User: What surface of the target does this nanobody cover? The target is a DUF7718 domain-containing protein from unclassified Deltaproteobacteria.

Target: MGFTVQLEVWHDAKWNPIVRYDGSHGFPHKDVFRRNGESRKEPLKMSFKEALVFADKDIRDRWEIYLQRFLRGDWP

Starting nanobody: EVQLQASGGGLVQAGGSLRLSCAASGSISSTYNMAWYRQSPGKERELVAKSWKPLAIHADSVKGRFTISNDAAKNTVDLQMNSLKPEDTAVYYCNADRSSLFGITPSEDGVWGQGTQVTVSS

Co-folded model of the target and the binder:
């Protein structure tokens, strides 16, 4: 069984995705989102179990940087 | 230290809605990451949603259907559950973690409320 979780920010009266970790489809990957709605997919070269551990650590270590970049309109 | 009391569970038909509420005994504003986890019989406890305003994490299985919100005036963290499905049947637990531990996995130092049963019938 896989997992999928999404880091979001409340901005402009809606929840906006910033980063999504998908361990449930085909291959593990990380999606990143800009404020303008653009997204891109970054493959994770690891097992689905390792992807959950990575996602947890990635969020814990980098959430503030991702938020600040997103609010500036940059890629996270 | 904060103490948590979860409420709002119950029996509901598929497609219905429930609102879970987690009342805290201390301030929960910027000091704590507040979360809801759930556990179905025979399965491991899983993250449903976590918030530390203005941020949130949602599990994909509930994205678009469940929304976590903080109410500083009421000192609660609520989980609005819409479009409920039988697979949402579980005991739901609220959790408070220190703000420096913002992540998917709950810390050993976190505080747990008692569970509230949600049962969604076909």
């Amino acid at each position: 069984m896989g997992f999928t979780v999404q880091l979001e920010v409340w901005h402009d009266a809606k929840w906006n995705p910033i980063v999504r970790y998908d361990g449930s489809h085909g291959f593990p990957h990380k999606d990143v989102f800009r404020r303008n709605g653009e997204s891109r997919k970054e493959p994770l070269k690891m097992s689905f179990k390792e992807a959950l551990v990575f996602a947890d650590k990635d969020i814990r270590d980098r959430w503030e940087i991702y938020l600040q970049r997103f609010l500036r309109g940059d890629w996270p | 230290e904060v103490q948590l009391q979860a409420s709002g569970g119950g029996l509901v038909q598929a497609g219905g809605s429930l609102r879970l509420s987690c009342a805290a005994s201390g301030s929960i504003s910027s000091t704590y990451n507040m979360a809801w986890y759930r556990q179905s019989p025979g399965k491991e406890r899983e993250l449903v949603a976590k918030s530390w305003k203005p941020l949130a994490i949602h599990a994909d299985s509930v994205k678009g259907r469940f929304t976590i919100s903080n109410d500083a005036a009421k000192n609660t963290v609520d989980l609005q559950m819409n479009s409920l499905k039988p697979e949402d049947t579980a005991v739901y637990y609220c959790n408070a973690d220190r703000s420096s531990l913002f992540g998917i996995t709950p810390s050993e130092d976190g505080v747990w409320g008692q569970g509230t049963q949600v049962t969604v019938s076909s």

Reply: It covers a strand and the neighboring helical surface. The binder's CDR2 and adjoining framework pair backbone to backbone with target T4, Q6, E8 and W10, while CDR3 lies against target D56, I59 and W63. All structures and binding outcomes here are computed, not measured. Numbering is sequential along each chain, and mutations are always in the binder.

User: Is G to R at position 103, with I to L at 104, likely to gain or lose affinity?

Reply: In CDR3, G103 grazes target D56 and I59, while I104 nestles among target V5, L52, A55, D56 and I59. A large loss is likely. No reliable pose emerges, perhaps because the loop needs glycine's flexibility or isoleucine's shape.

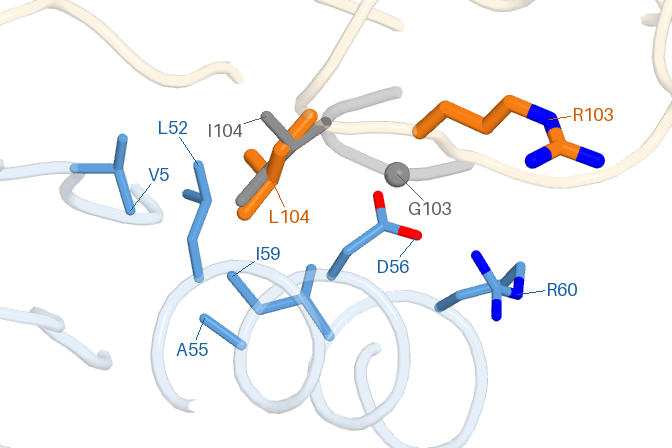
G to R at 103 and I to L at 104 near target V5, D56 and I59, with old side chains gray, new ones orange and target residues blue. Here and below, any dashes link polar atoms that lie close in one sampled model; a bond that most other predictions lack is treated as absent in the text.

User: Should F to W at 102, with I to L at 104, keep, gain or lose binding?

Reply: CDR3's F102 touches target L7, I59 and W63. Binding is expected to fall sharply. The new contacts are uncertain, but tryptophan may be too bulky here.

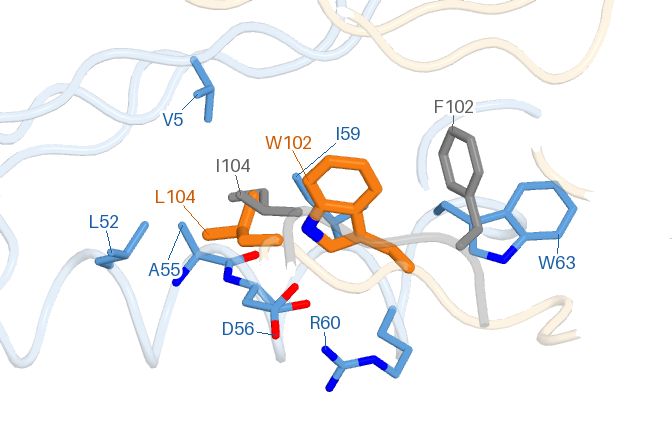
F to W at 102 and I to L at 104, overlaid on the parent pose near target V5, I59 and W63.

User: Would F to P at 102, with I to L at 104, help or hurt?

Reply: Both original residues lean on target I59. The pair is predicted to hurt. Binder P102 keeps only target W63, and binder L104 loses target L52. Binder T105 also loses its backbone hydrogen bond to target D56. These losses probably outweigh new CDR2 contacts with target L7 and L67.

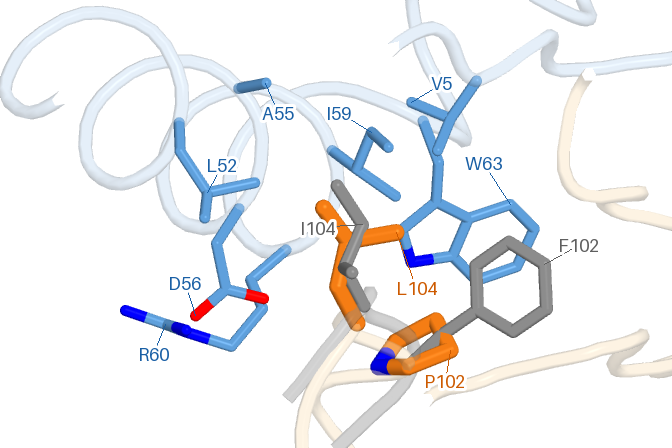
F to P at 102 and I to L at 104 near target L52, I59 and W63.

User: Is A to I at 56, with T to H at 105, bad news for binding?

Reply: CDR2's A56 pairs with target E8's backbone and touches target W15; CDR3's T105 hydrogen-bonds to target D56. Yes, predicted binding suffers badly. No convincing complex forms, possibly because isoleucine crowds the paired strands.

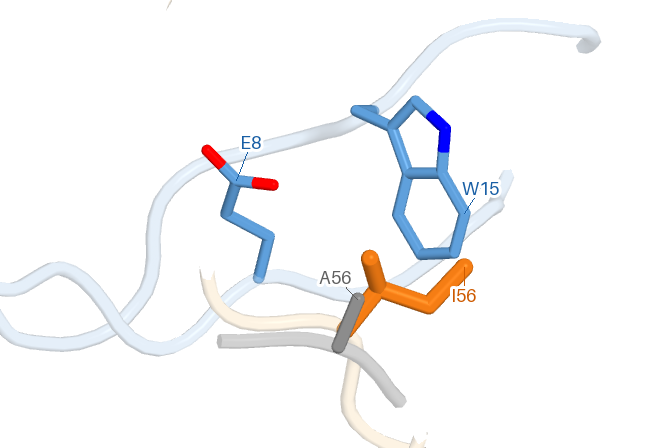
A to I at 56, overlaid on the parent pose near target E8 and W15.

User: Is G to K at 103, with I to L at 104, worth pursuing?

Reply: The glycine skims target D56 and I59, which the isoleucine also contacts. No, modelled binding is far worse, with no dependable pose. As with arginine, a long side chain may distort the loop.

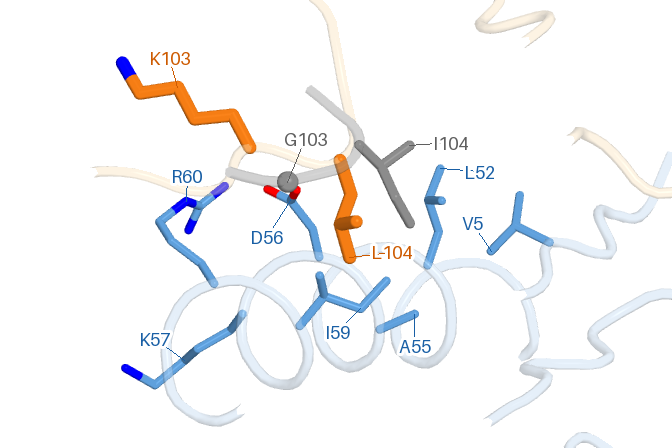
G to K at 103 and I to L at 104, overlaid on the parent pose near target D56, I59 and R60.

User: Assess F to L at 102 with I to R at 104: affinity gained or lost?

Reply: The originals cover hydrophobic target residues, including V5, L7 and I59. Much affinity is likely lost. The pose is unresolved, but burying arginine's charge there would plausibly be costly.

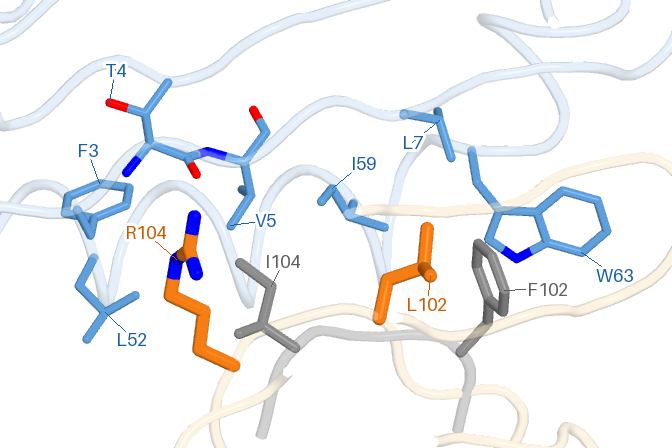
F to L at 102 and I to R at 104, overlaid on the parent pose near target V5, L7 and I59.

User: Is A to N at 56, with F to Q at 102, expected to keep, gain or lose binding?

Reply: The alanine touches target W15, and the phenylalanine target L7, I59 and W63. A steep loss is expected, without a clear pose. Polar amides may be poor partners for these nonpolar surfaces.

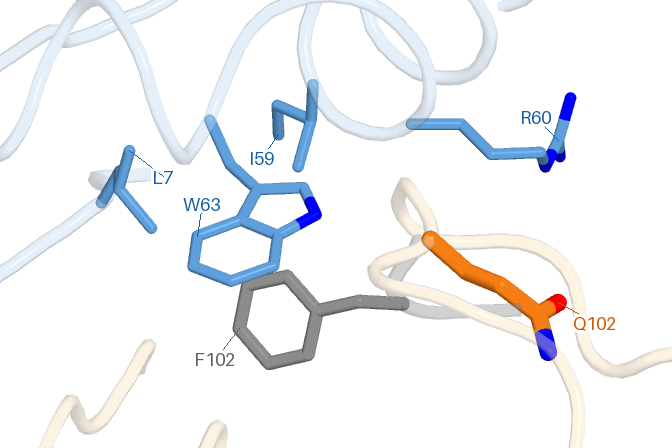
F to Q at 102, overlaid on the parent pose near target L7, I59 and W63.

User: Would I to V at 57, with F to L at 102, help or hurt?

Reply: CDR2's I57 shares target L7 and I59 with binder F102. The pair is predicted to hurt greatly. The binder finds no settled placement; two smaller side chains may leave the interface underfilled.

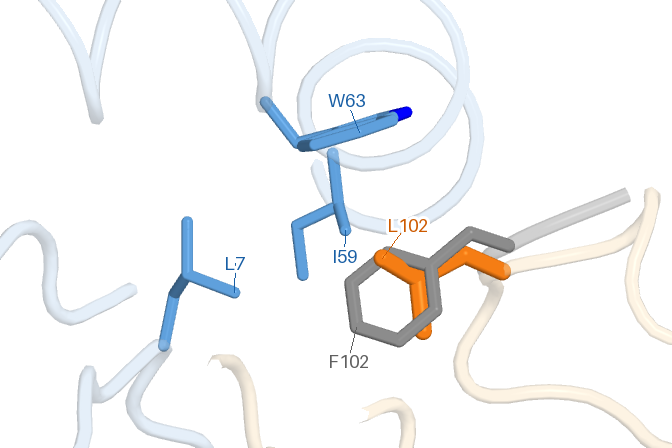
F to L at 102 near target L7, I59 and W63.

User: Is H to R at 58, with T to V at 105, bad news?

Reply: CDR2's H58 pairs with target Q6's backbone and hydrogen-bonds to target E8; binder T105 bonds to target D56. No, good news: predicted binding rises, and this becomes the parent sequence. Binder R58 forms a salt bridge with target E8, while binder V105 loses the hydroxyl's bond to target D56 but keeps the backbone one. Charge pairing may explain the gain, though neither mutation is tested alone.

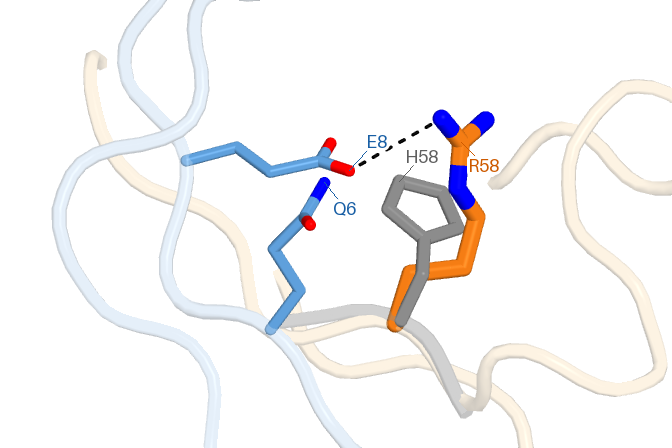
H to R at 58 near target Q6 and E8.

User: Is L to E at 55, with I to H at 104, worth pursuing?

Reply: CDR2's L55 rests against target V9, W63 and L67; binder I104 against target V5, A55, D56 and I59. No, it is predicted to bind far worse. No credible pose remains, probably because both sites prefer nonpolar side chains.

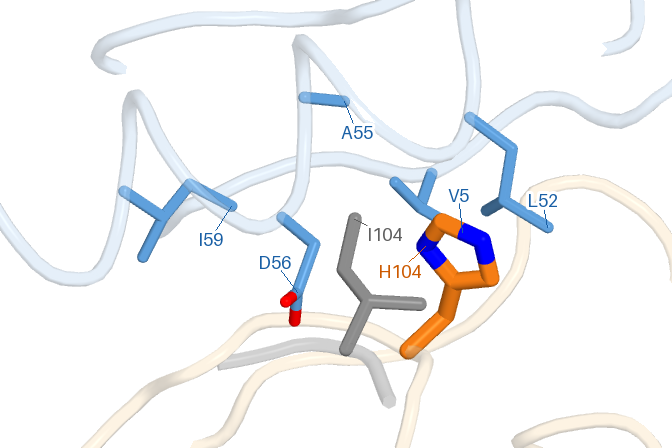
I to H at 104, overlaid on the parent pose near target V5, A55 and I59.

User: Is R to G at 58, with I to L at 104, likely to gain or lose affinity?

Reply: The arginine bridges to target E8, and the isoleucine meets target V5 and I59. A large loss is likely, with the pose uncertain. Glycine cannot form the salt bridge and may loosen the strand.

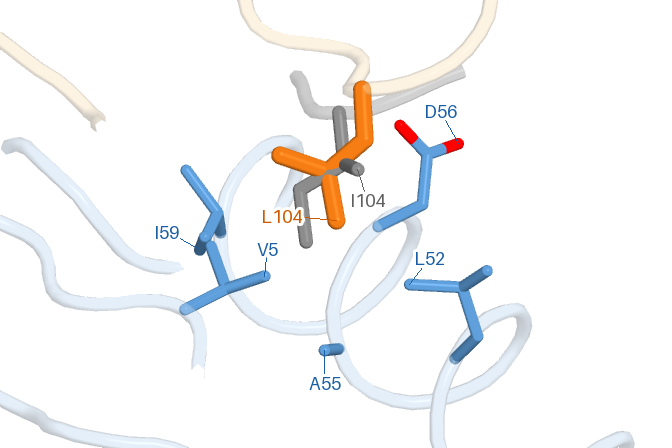
I to L at 104 near target V5, A55 and I59.

User: Is the variant with A to L at 56 and I to W at 104 expected to keep, gain or lose binding?

Reply: Binder A56 sits against target W15, and binder I104 between target V5 and the helix. Binding is expected to drop heavily, leaving no clear pose. Either larger residue could overfill its site.

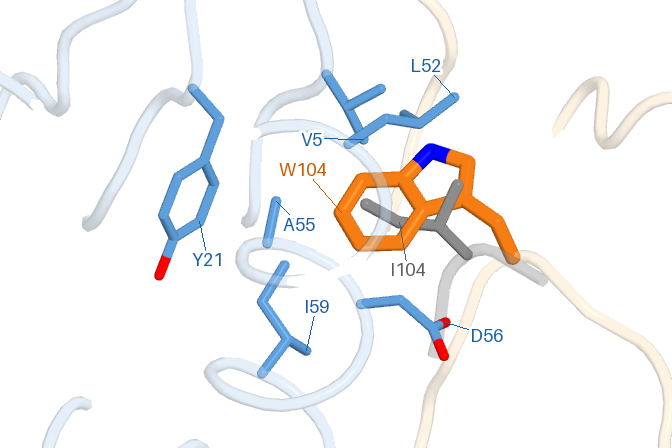
I to W at 104 near target V5, Y21 and L52.

User: Would I to V at 57, with R to A at 58, help or hurt?

Reply: The original residues contact target I59 and E8, respectively. The mutations are predicted to hurt greatly. No trustworthy pose emerges; trimming both side chains presumably sacrifices packing and charge pairing together.

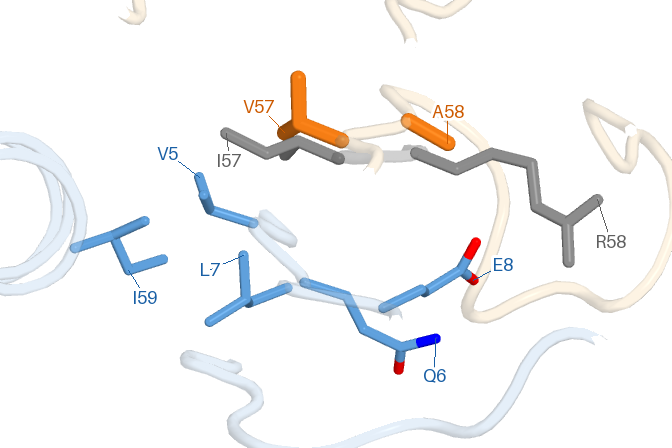
I to V at 57 and R to A at 58 near target Q6, E8 and I59.

User: Is R to H at 58, with I to P at 104, bad news?

Reply: The arginine pairs with target E8, and the isoleucine's backbone bonds to target D56. Yes, computed binding suffers severely. Histidine trades the salt bridge for a hydrogen bond. Proline loses target A55 and I59, and also the bond to target D56, the latter probably because it lacks a backbone NH.

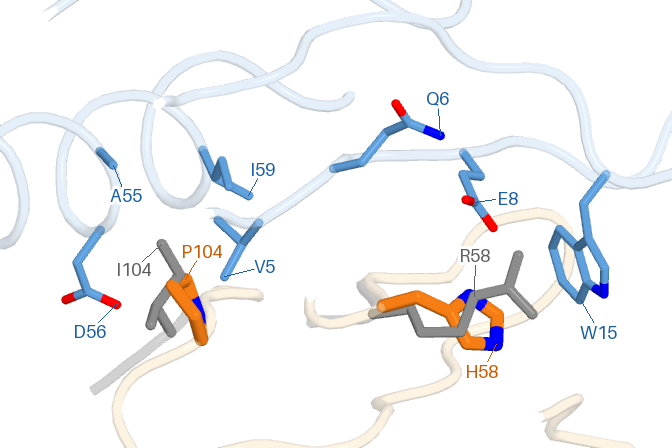
R to H at 58 and I to P at 104 near target V5, E8 and D56.

User: Is A to H at 59, with F to Y at 102, worth pursuing?

Reply: CDR2's A59 only brushes target T4 and V5; binder F102 now touches target L7 and W63. Yes, the variant is predicted to bind better and becomes the parent sequence. The histidine stays peripheral and the tyrosine keeps only target W63, while binder W52 and L55 gain target L7, and binder P54 gains target L67. CDR2 may settle more snugly, but the mutated residues' own contacts don't explain the gain.

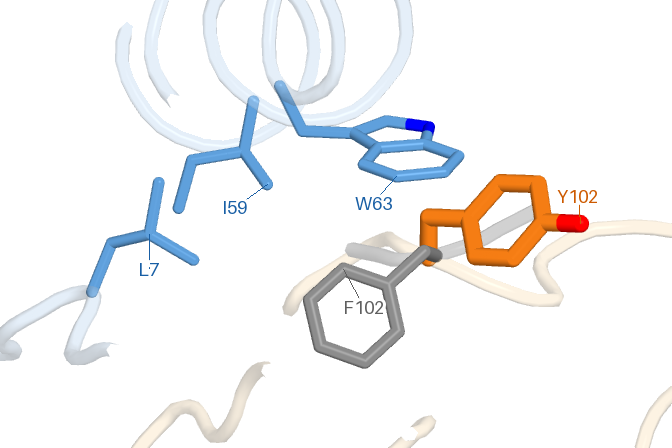
F to Y at 102 near target L7, I59 and W63.

User: Assess I to V at 57 with Y to D at 102: affinity gained or lost?

Reply: The isoleucine touches target I59, and the tyrosine target W63. A large loss is likely, with no reliable pose. Aspartate is probably a poor substitute for an aromatic ring.

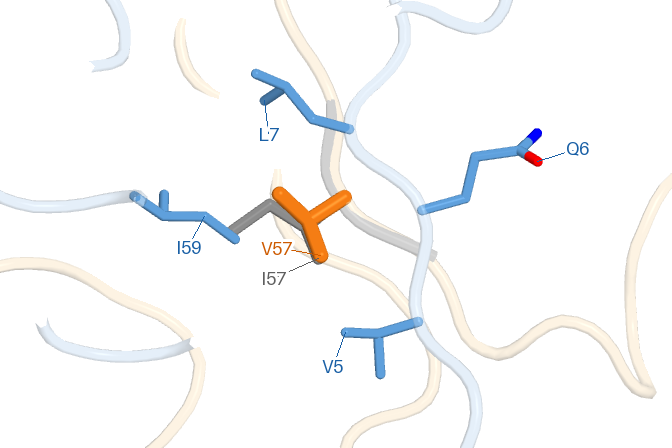
I to V at 57 near target V5, L7 and I59.

User: Should L to M at 55, with I to F at 104, keep, gain or lose binding?

Reply: The leucine contacts target L7, V9, W63 and L67; the isoleucine, target V5, A55, D56 and I59. A gain is expected, and this becomes the parent sequence. Both replacements keep those partners, and phenylalanine also reaches target F3 and L52. It may fill the pocket better, though methionine could contribute.

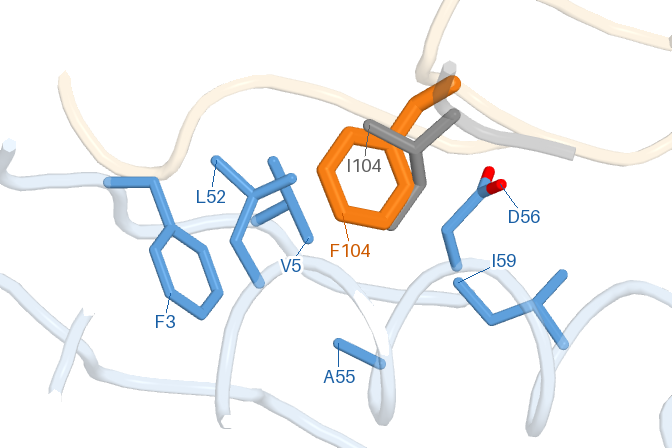
I to F at 104 near target F3, V5, L52 and I59.

User: Would A to E at 56, with Y to W at 102, help or hurt?

Reply: The alanine lies by target E8 and W15, and the tyrosine against target W63. The pair is predicted to hurt greatly, and the placement is uncertain. Glutamate may repel target E8, and tryptophan may not fit.

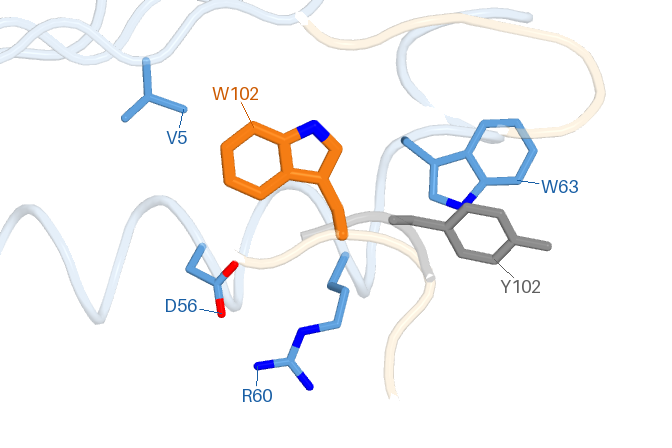
Y to W at 102 near target D56, R60 and W63.

User: Which design is best overall, and what does this target want?

Reply: The best carries M55, R58, H59, Y102, F104 and V105, and is predicted to bind far better than the start, with a confidently modelled interface.

Final sequence: EVQLQASGGGLVQAGGSLRLSCAASGSISSTYNMAWYRQSPGKERELVAKSWKPMAIRHDSVKGRFTISNDAAKNTVDLQMNSLKPEDTAVYYCNADRSSLYGFVPSEDGVWGQGTQVTVSS

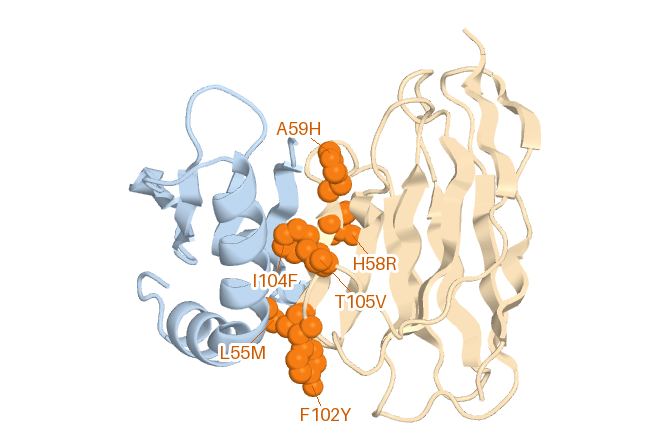
The final complex, with the target pale blue, the binder pale orange and side chains that differ from the start as orange spheres.

The predictions favor backbone pairing along the target strand through binder positions 54, 56, 58 and 60, with salt bridges from binder R58 to target E8 and binder D60 to target R20. They favor hydrophobic binder residues at 55 and 57, tyrosine or phenylalanine at 102 against target W63, and phenylalanine in the pocket at 104, with the backbone at 104 and 105 bonding to target D56.

They disfavor enlarging binder A56 or G103, shortening I57, losing R58, placing charge at 55, 102 or 104, and using proline or tryptophan at 102 or 104. Because the mutations come in pairs, each single-position preference remains an inference.